An antibody Fv against a Weaselvirus minor tail protein

The binder covered a largely helical surface on a minor tail protein from an unclassified Weaselvirus, where aromatic and aliphatic side chains lay among polar ones beside a short loop. The target sequence may represent just one domain. All structures here, and every gain, loss or lack of change, were computational estimates rather than measurements.

Target: MSNLLDELAALAEEAKKVSEAEEGVAWDLERVGGYHSAYADSFSDTILALTLWQVPVASLVAVYSSPENESKIDQFLDESEDYTISYTDGYKAGIQAVLKVLKEKA

Starting design: VH: QVQLVQSGAEVKKPGASVKLSCKASGYTFTDSAIHWVRQAPGQSLEWLGWILAYNGETQYSQKFQDRVTITRDTSARTSYMELSSLRSGDTAVYFCARYGAGPSDDNGDYWGKGTLVTVSS VL: DIQMTQSPDSLAVSLGERATINCKSSQSVFYSFILRNMLAWYQQKPGQPPKVLIYWASNRYSGVPDRFSASGSGTDFTLTISSLQAADVAVYYCHQQGRDSHTFGQGTKVEIK

A model of the two together, with the target as the first chain:
Amino acid sequence: MSNLLDELAALAEEAKKVSEAEEGVAWDLERVGGYHSAYADSFSDTILALTLWQVPVASLVAVYSSPENESKIDQFLDESEDYTISYTDGYKAGIQAVLKVLKEKA
Amino acid sequence: QVQLVQSGAEVKKPGASVKLSCKASGYTFTDSAIHWVRQAPGQSLEWLGWILAYNGETQYSQKFQDRVTITRDTSARTSYMELSSLRSGDTAVYFCARYGAGPSDDNGDYWGKGTLVTVSS
Amino acid sequence: DIQMTQSPDSLAVSLGERATINCKSSQSVFYSFILRNMLAWYQQKPGQPPKVLIYWASNRYSGVPDRFSASGSGTDFTLTISSLQAADVAVYYCHQQGRDSHTFGQGTKVEIK
Repeated sequence: MSNLLDELAALAEEAKKVSEAEEGVAWDLERVGGYHSAYADSFSDTILALTLWQVPVASLVAVYSSPENESKIDQFLDESEDYTISYTDGYKAGIQAVLKVLKEKA
Repeated sequence: QVQLVQSGAEVKKPGASVKLSCKASGYTFTDSAIHWVRQAPGQSLEWLGWILAYNGETQYSQKFQDRVTITRDTSARTSYMELSSLRSGDTAVYFCARYGAGPSDDNGDYWGKGTLVTVSS
Repeated sequence: DIQMTQSPDSLAVSLGERATINCKSSQSVFYSFILRNMLAWYQQKPGQPPKVLIYWASNRYSGVPDRFSASGSGTDFTLTISSLQAADVAVYYCHQQGRDSHTFGQGTKVEIK
């Protein structure tokens, strides 16, 4: 578990660095909830699920692998009005990247 | 077996601080969070905050965020909660808890027995 | 912080009858990335720490009697005791266990009529 958490945290931090490097453009309407910040958020959310909520790794693999999960993420993000299409795409890409890491530990 | 052992009862005067401890055993301390919850006599449960044992990240109740500090020592497998600027309304039993892991945990949550803190002049 | 409101505040039910407790959150507690409502139900008896009965809105922990059931999604949740027993006299709390703050409802006292 701690090796998995360290790996996820390192990947989340790397994605945050990419997001911060892109924040210099004031007219970029994707900056709040943009692609790279969403990618990092998916790793951070996974860490919280594993630690705060203690969701088993196998349960996350099953959820993240399901077409239902991707569809529910789209629906929720579309309905909240706080998120852009770019954020949605970044979050889903992050979930798939996390899934690869989780499967390697399984 | 999972066990959370809390420090003993405290009596404090208004304006003082209190620091309570919660020692965990029977599980991998760094895999989960510790929650601090209090209950004044005859009153509802009141969540104070959580700490992730893994990295020390905390989240506090908005009501208490100016007065509460939660920490942990991973080598001692212990969480601490400090509440400052005590007042009579802080008289309560203070619990620490490790929430259960859903389908992978037959017994649900694990709670300490609680520590009574009495604030009186 | 998300506000949790229970109803009723107290409830008197005859032995063997159904007890129903409602809980409403000020914001959704559904997390789509894991497909879960982060809502738990707790039982507390005098002088004891709380005991969790239900996790993820509707799942019983092992050892919790079948007469306890729970349902709901998003913001509206229900705990049902299908046939009240003397051992069920307690205060019941809903508790949202979301990403940030975790909050309790004010509690519902269940008594035998």

Binder residues carry the label VH or VL, and unlabelled residues belong to the target. Numbering is sequential along each chain.

At the start, VL CDR-L1 lay against Trp53 and nearby helices, while CDR-L3 reached Asp45, Leu48 and Trp53. VH met Leu52, Gln54 and the target's N-terminus. Each trial mutated the working design, the best so far, and was compared with it. Only favored mutations were carried forward.

Trial 1, VH Tyr54Asp with VL Met38Leu, was predicted to be deleterious. The CDR-H2 tyrosine had rested against Leu5 and hydrogen-bonded to its backbone and to Asp6. Aspartate gave this up and placed a negative charge near Asp6, a plausible source of repulsion. VL Leu38 still touched Trp53.

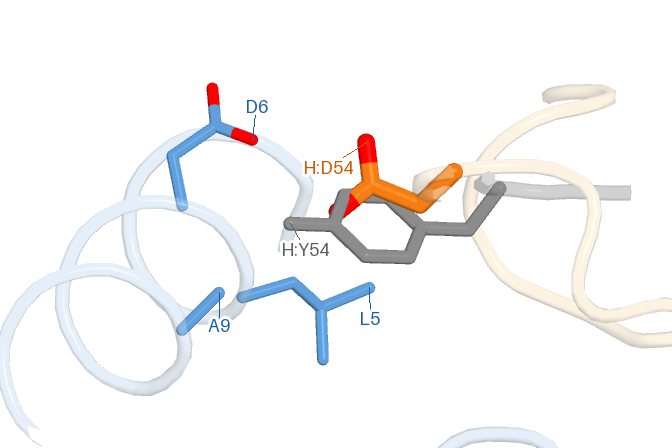
VH Tyr54Asp near Leu5, Asp6 and Ala9, with the old side chain gray, the new one orange and target residues blue. Throughout, dashed lines are the polar contacts of just the one model drawn; the discussion ignores those that don't recur across predictions.

Trial 2 combined VL Ser32Pro and VL Phe33His in CDR-L1, and was predicted to be neutral. Proline met Phe76 in place of Lys72. Histidine kept Asp45, Trp53 and Tyr91 but let go of Ala49 and Tyr64, and both positions lost backbone hydrogen bonds to Asn69. A flat ring may have preserved what mattered most.

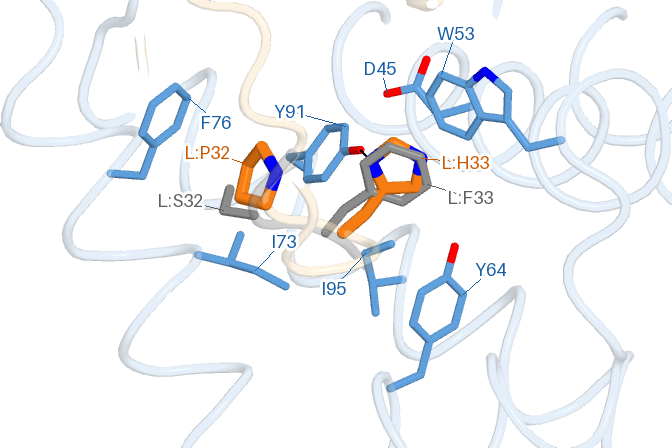
VL Ser32Pro and VL Phe33His near Asp45, Trp53, Phe76 and Tyr91.

In trial 3, VH Ser104Gly and VL Ile34Leu were neither favored nor disfavored by the calculation. The CDR-H3 serine had only grazed Pro56, so little was lost with glycine. Leucine, an isomer of isoleucine, maintained the nonpolar contact with Trp53.

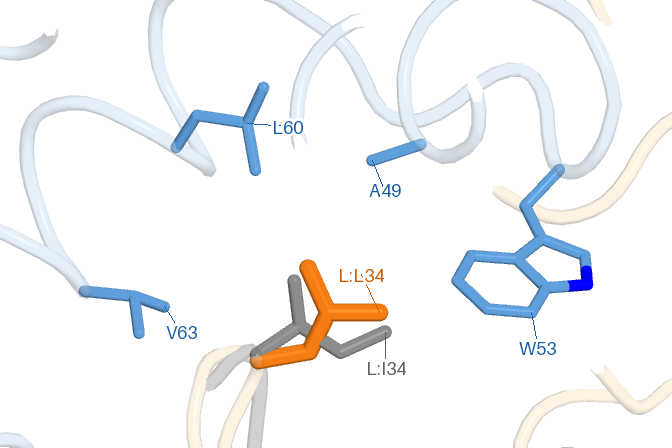
VL Ile34Leu beside Ala49, Trp53, Leu60 and Val63.

For VH Asp31Phe with VL Met38Val, trial 4 gave a neutral prediction. In CDR-H1, phenylalanine extended the contact with Met1 to Ser2 and Leu5, and its backbone hydrogen-bonded to Gln54. Valine retained Trp53. Covering more of the N-terminus brought no net reward in this pair.

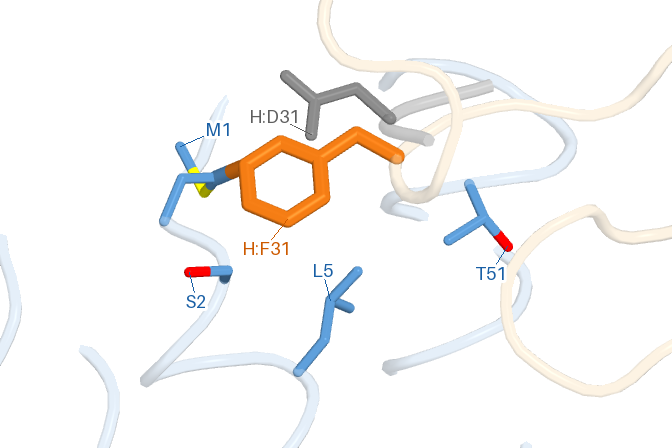
VH Asp31Phe near Met1, Ser2, Leu5 and Thr51.

Trial 5 introduced VH Thr30Gln and VH Ser104Leu, together predicted to be neutral. Glutamine lost the threonine's faint contact with Leu5, while leucine settled against Pro56 more fully than serine had. Both positions appeared peripheral.

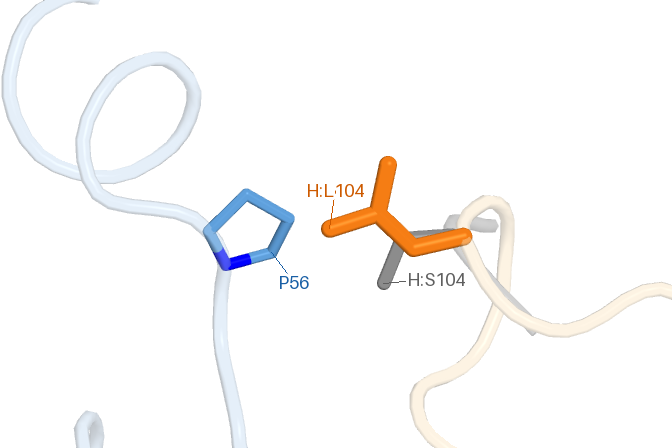
VH Ser104Leu beside Pro56.

In trial 6, VL Val29Leu with VL His102Tyr was favored by the calculation. The CDR-L3 tyrosine kept the histidine's contact with Leu52 and added a hydrogen bond to Trp53, which may have helped. Neither residue at VL position 29 steadily touched the target, though an effect on loop shape was possible. Elsewhere, VH Leu52 gained Thr51 and VH Arg98 lost its hydrogen bond to Gln54. Both mutations entered the working design.

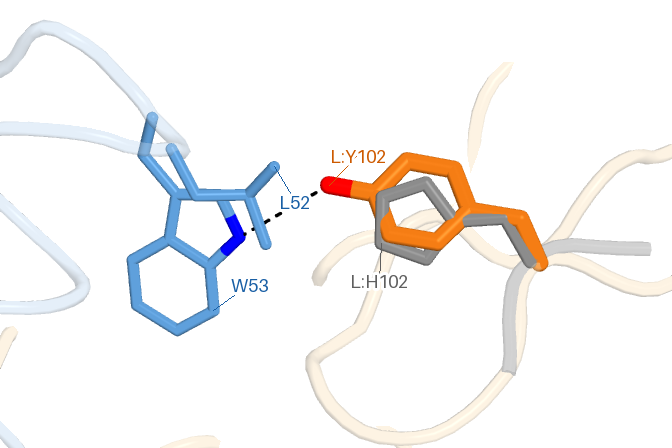
VL His102Tyr beside Leu52 and Trp53.

Trial 7, VH Tyr54Gln with VL Gly98Met, was predicted to be strongly deleterious. The tyrosine now spanned Leu5 and Thr51, but glutamine reached only Leu5. Methionine lost the glycine's backbone hydrogen bond to Trp53 and merely brushed that residue. Removing the ring or crowding CDR-L3 could each have contributed.

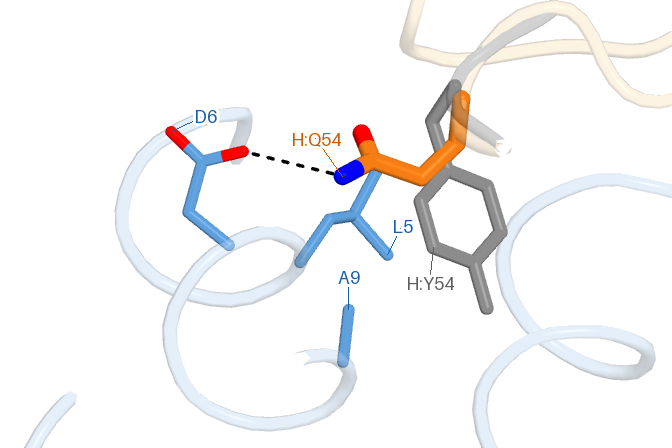
VH Tyr54Gln near Leu5, Asp6 and Ala9, with the old binder laid onto the new pose.

Trial 8 paired VH Leu52Tyr with VL Tyr31Leu, and the calculation strongly disfavored it. VH Leu52 had fitted against Thr51 and Leu52 of the target, and VL Tyr31 against Trp53. The variant could not be placed reliably, so excess bulk at the first site and a missing ring at the second remained guesses.

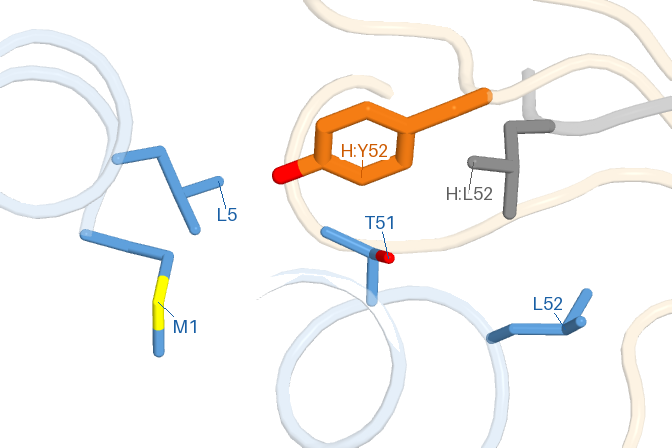
VH Leu52Tyr near Leu5, Thr51 and Leu52.

VH Leu52Ile and VL Arg99Thr, in trial 9, were predicted to be neutral. Isoleucine kept Thr51 but not the target's Leu52. Threonine surrendered the arginine's salt bridge to Asp45, yet held Leu48 and gained Trp53. The salt bridge therefore seemed dispensable, at least in this combination.

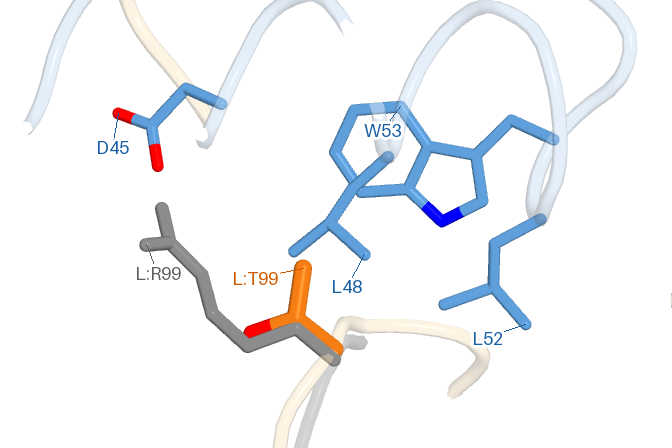
VL Arg99Thr among Asp45, Leu48, Leu52 and Trp53.

The calculation disfavored VH Asp31Ser with VL Met38Gly in trial 10. Serine, like the aspartate, only skimmed the region around Thr51 and Gln54. Glycine removed the methionine's contact with Trp53, and VL Phe33 lost Ala49 and Tyr64. Since valine had been tolerated at VL position 38, an empty space beside Trp53 was a reasonable suspect.

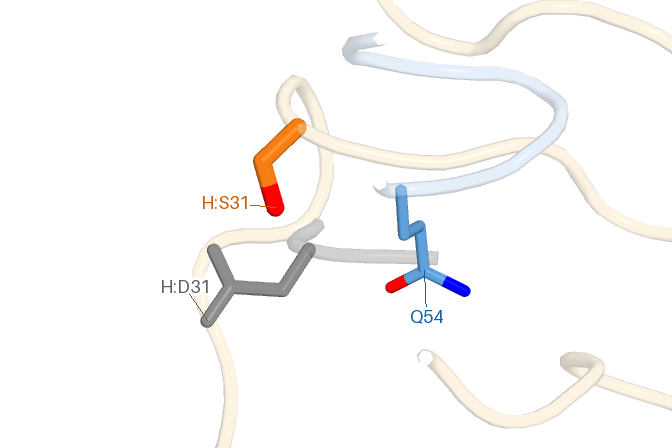
VH Asp31Ser beside Gln54.

Trial 11 brought VH Leu52Ala and VL Arg99Tyr, a pair predicted to be severely deleterious. No dependable arrangement of the complex emerged. Alanine may have been too short to reach Thr51 and Leu52, or tyrosine too bulky where arginine had met Asp45 and Leu48.

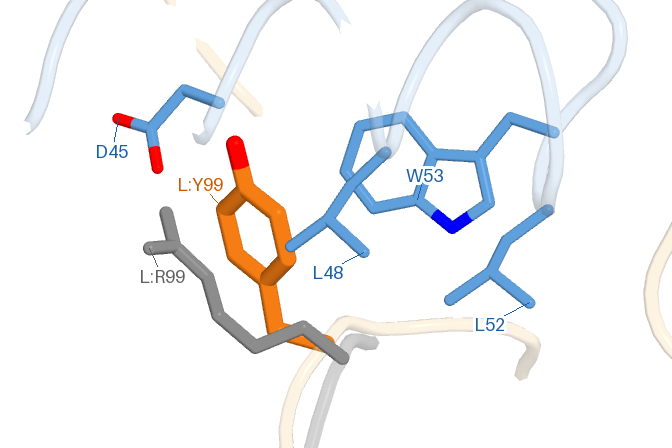
VL Arg99Tyr near Asp45, Leu48, Leu52 and Trp53.

In trial 12, VL Ser32Pro with VL Tyr102Pro was predicted to be beneficial. VL Pro32 kept the serine's backbone hydrogen bond to Asn69 and its contact with Ile73, and added Lys72 and Phe76. VL Pro102 had no lasting target contact, giving up Leu52 and Trp53, and VL Gly98 also lost its hydrogen bond to Trp53. Broader nonpolar contact or stiffer loops may have outweighed these losses. VL Ser32Pro had been part of a neutral pair in trial 2, so it could not take sole credit. Both prolines were carried forward.

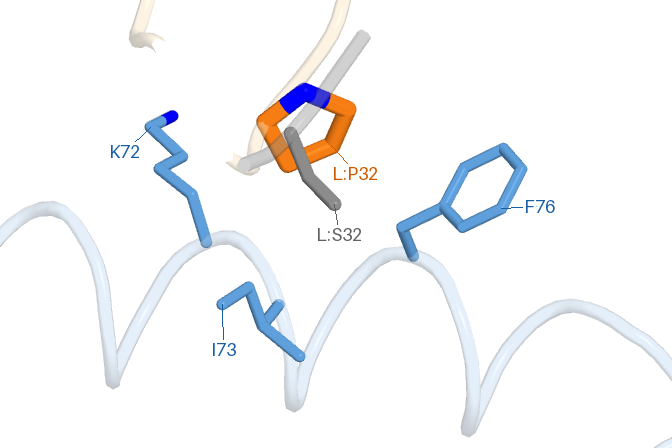
VL Ser32Pro beside Lys72, Ile73 and Phe76.

Trial 13, VH Leu52Asn with VH Tyr54Ser, was heavily disfavored by the calculation. The original CDR-H2 pair had covered Leu5, Ile47, Thr51 and Leu52. Small polar side chains probably suited this mostly nonpolar patch poorly, although the variant's position was too uncertain to assign contacts.

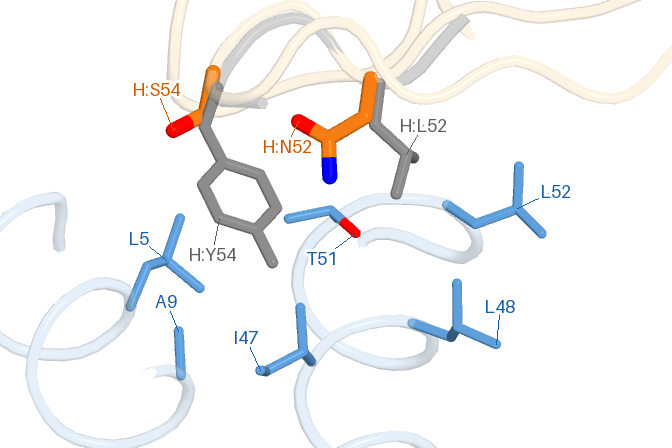
VH Leu52Asn and VH Tyr54Ser near Leu5, Ile47, Thr51 and Leu52, with the variant laid onto the earlier design's pose.

For trial 14, VH Asp31Pro with VL Ile34Tyr, the prediction was strongly deleterious. Proline lost the aspartate's backbone hydrogen bond to Gln54 and loosened its contact with Met1. Tyrosine kept Trp53 and reached Val55 and Leu60, while VL Trp56 lost Val55. The contacts did not explain so large a drop, though crowding or backbone strain might have.

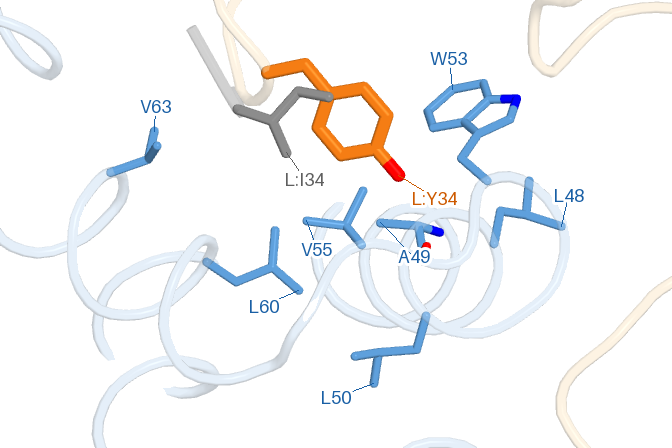
VL Ile34Tyr near Trp53, Val55, Leu60 and Val63.

VH Gly100Trp and VL Leu35Ser made up trial 15 and were predicted to be deleterious. Tryptophan made fuller contact with Gln54 than glycine had. Serine exchanged the leucine's broad fit against Val63, Glu68, Asn69 and Lys72 for a hydrogen bond to Asn69, perhaps a poor return for the surface uncovered.

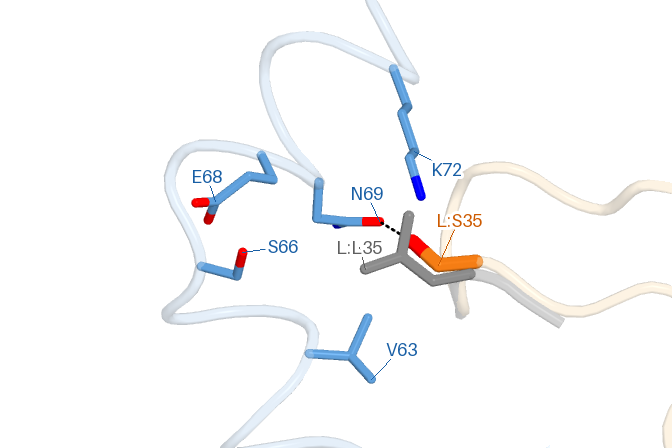
VL Leu35Ser among Val63, Glu68, Asn69 and Lys72.

In trial 16, the calculation favored VL Pro32Phe with VL Arg99Lys. Phenylalanine gave up Asn69 and Lys72 but lay against Ile73, Phe76, Leu77 and Tyr91, a hydrophobic cluster well suited to an aromatic ring. Lysine preserved the Asp45 salt bridge and Leu48 contact, and added Trp53. Either gain may have offset VL Phe33 losing Ala49, Tyr64 and its hydrogen bond to Asn69. The working design took both mutations.

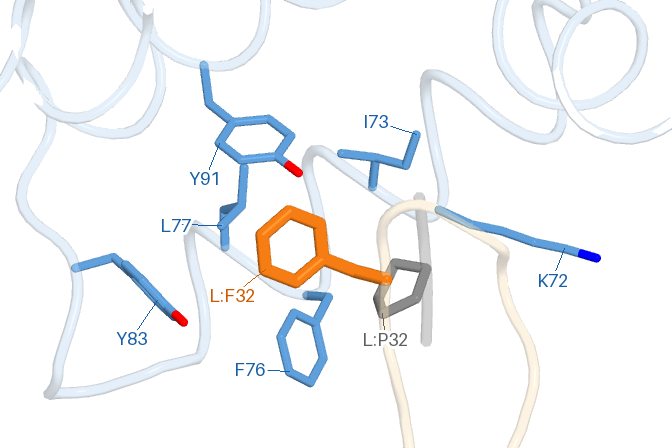
VL Pro32Phe near Ile73, Phe76, Leu77 and Tyr91.

Trial 17, VH Ser32Pro with VL Phe33Lys, was predicted to be markedly deleterious. Proline leaned more firmly on Gln54, but neighboring VH Asp31 lost its backbone hydrogen bond there. Lysine formed a salt bridge to Asp45 while losing Trp53, and VL Phe32 lost Tyr91. Charge pairing may have been no substitute for a ring among these aromatics.

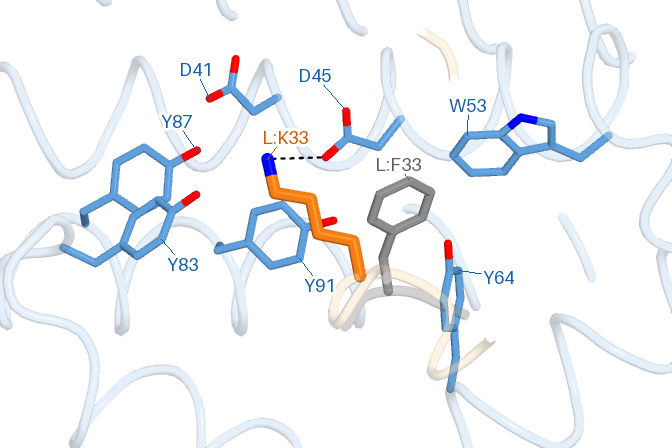
VL Phe33Lys near Asp45, Trp53, Tyr64 and Tyr91.

Trial 18 joined VH Tyr54Phe to VL Phe30Leu, with a predicted neutral effect. VH Phe54 kept Thr51 and added Leu5, Ala9 and Ile47, suggesting that the hydroxyl was unnecessary. However, VL Leu30 lost Phe76, and VH Leu52 slipped off Thr51 and Leu52, so gains and losses may have cancelled.

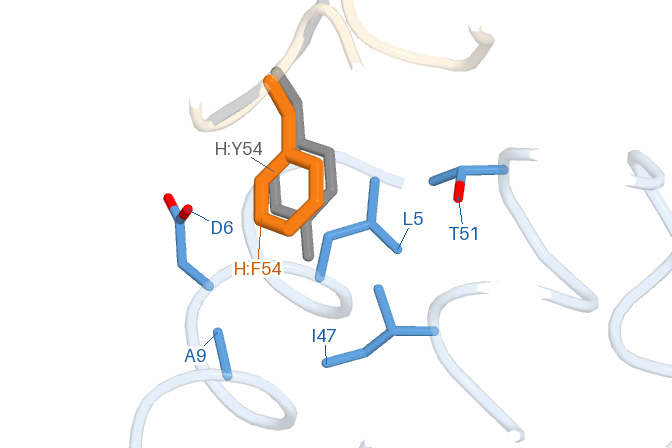
VH Tyr54Phe near Leu5, Ala9, Ile47 and Thr51, with the old binder laid onto the new pose.

The best design overall came from trial 16 and differed from the start by VL Val29Leu, VL Ser32Phe, VL Arg99Lys and VL His102Pro. The calculation strongly favored it over the starting design and modelled its interface with confidence.

Final design: VH: QVQLVQSGAEVKKPGASVKLSCKASGYTFTDSAIHWVRQAPGQSLEWLGWILAYNGETQYSQKFQDRVTITRDTSARTSYMELSSLRSGDTAVYFCARYGAGPSDDNGDYWGKGTLVTVSS VL: DIQMTQSPDSLAVSLGERATINCKSSQSLFYFFILRNMLAWYQQKPGQPPKVLIYWASNRYSGVPDRFSASGSGTDFTLTISSLQAADVAVYYCHQQGKDSPTFGQGTKVEIK

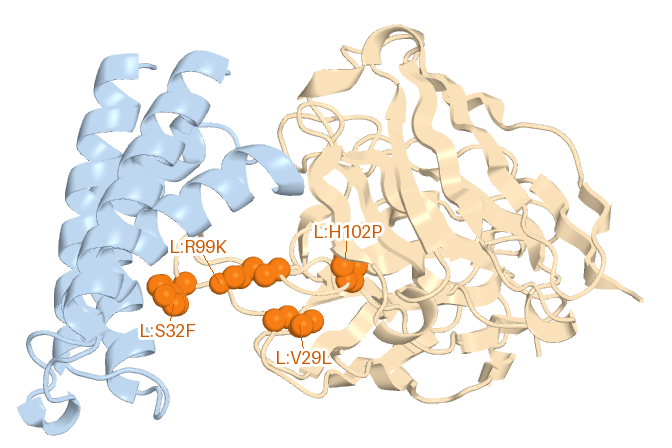
The whole final complex, with the target pale blue, the binder pale orange and side chains differing from the start as orange spheres.

Because mutations came in pairs, preferences at single positions remained inferences. The predictions favored surrounding Trp53 with rings at VL positions 31 and 33 and nonpolar side chains at VL positions 34 and 38, alongside a backbone hydrogen bond from VL Gln97. They favored phenylalanine at VL position 32 for the cluster around Phe76, and leucine at VL position 35 against Val63 and Lys72. Lysine at VL position 99 reached Asp45, Leu48 and Trp53, although a positive charge did not appear essential. Around Thr51 and Leu52, the preference was for leucine or isoleucine at VH position 52 and an aromatic ring at VH position 54.

The disfavored pairs argued against polar replacements at those VH sites or VL position 35, and against alanine or tyrosine at VH position 52. They also cautioned against tyrosine at VL positions 34 and 99, lysine at VL position 33, glycine at VL position 38 and methionine at VL position 98. On this surface, the predictions generally favored well-fitted nonpolar contact over an extra salt bridge or sheer bulk.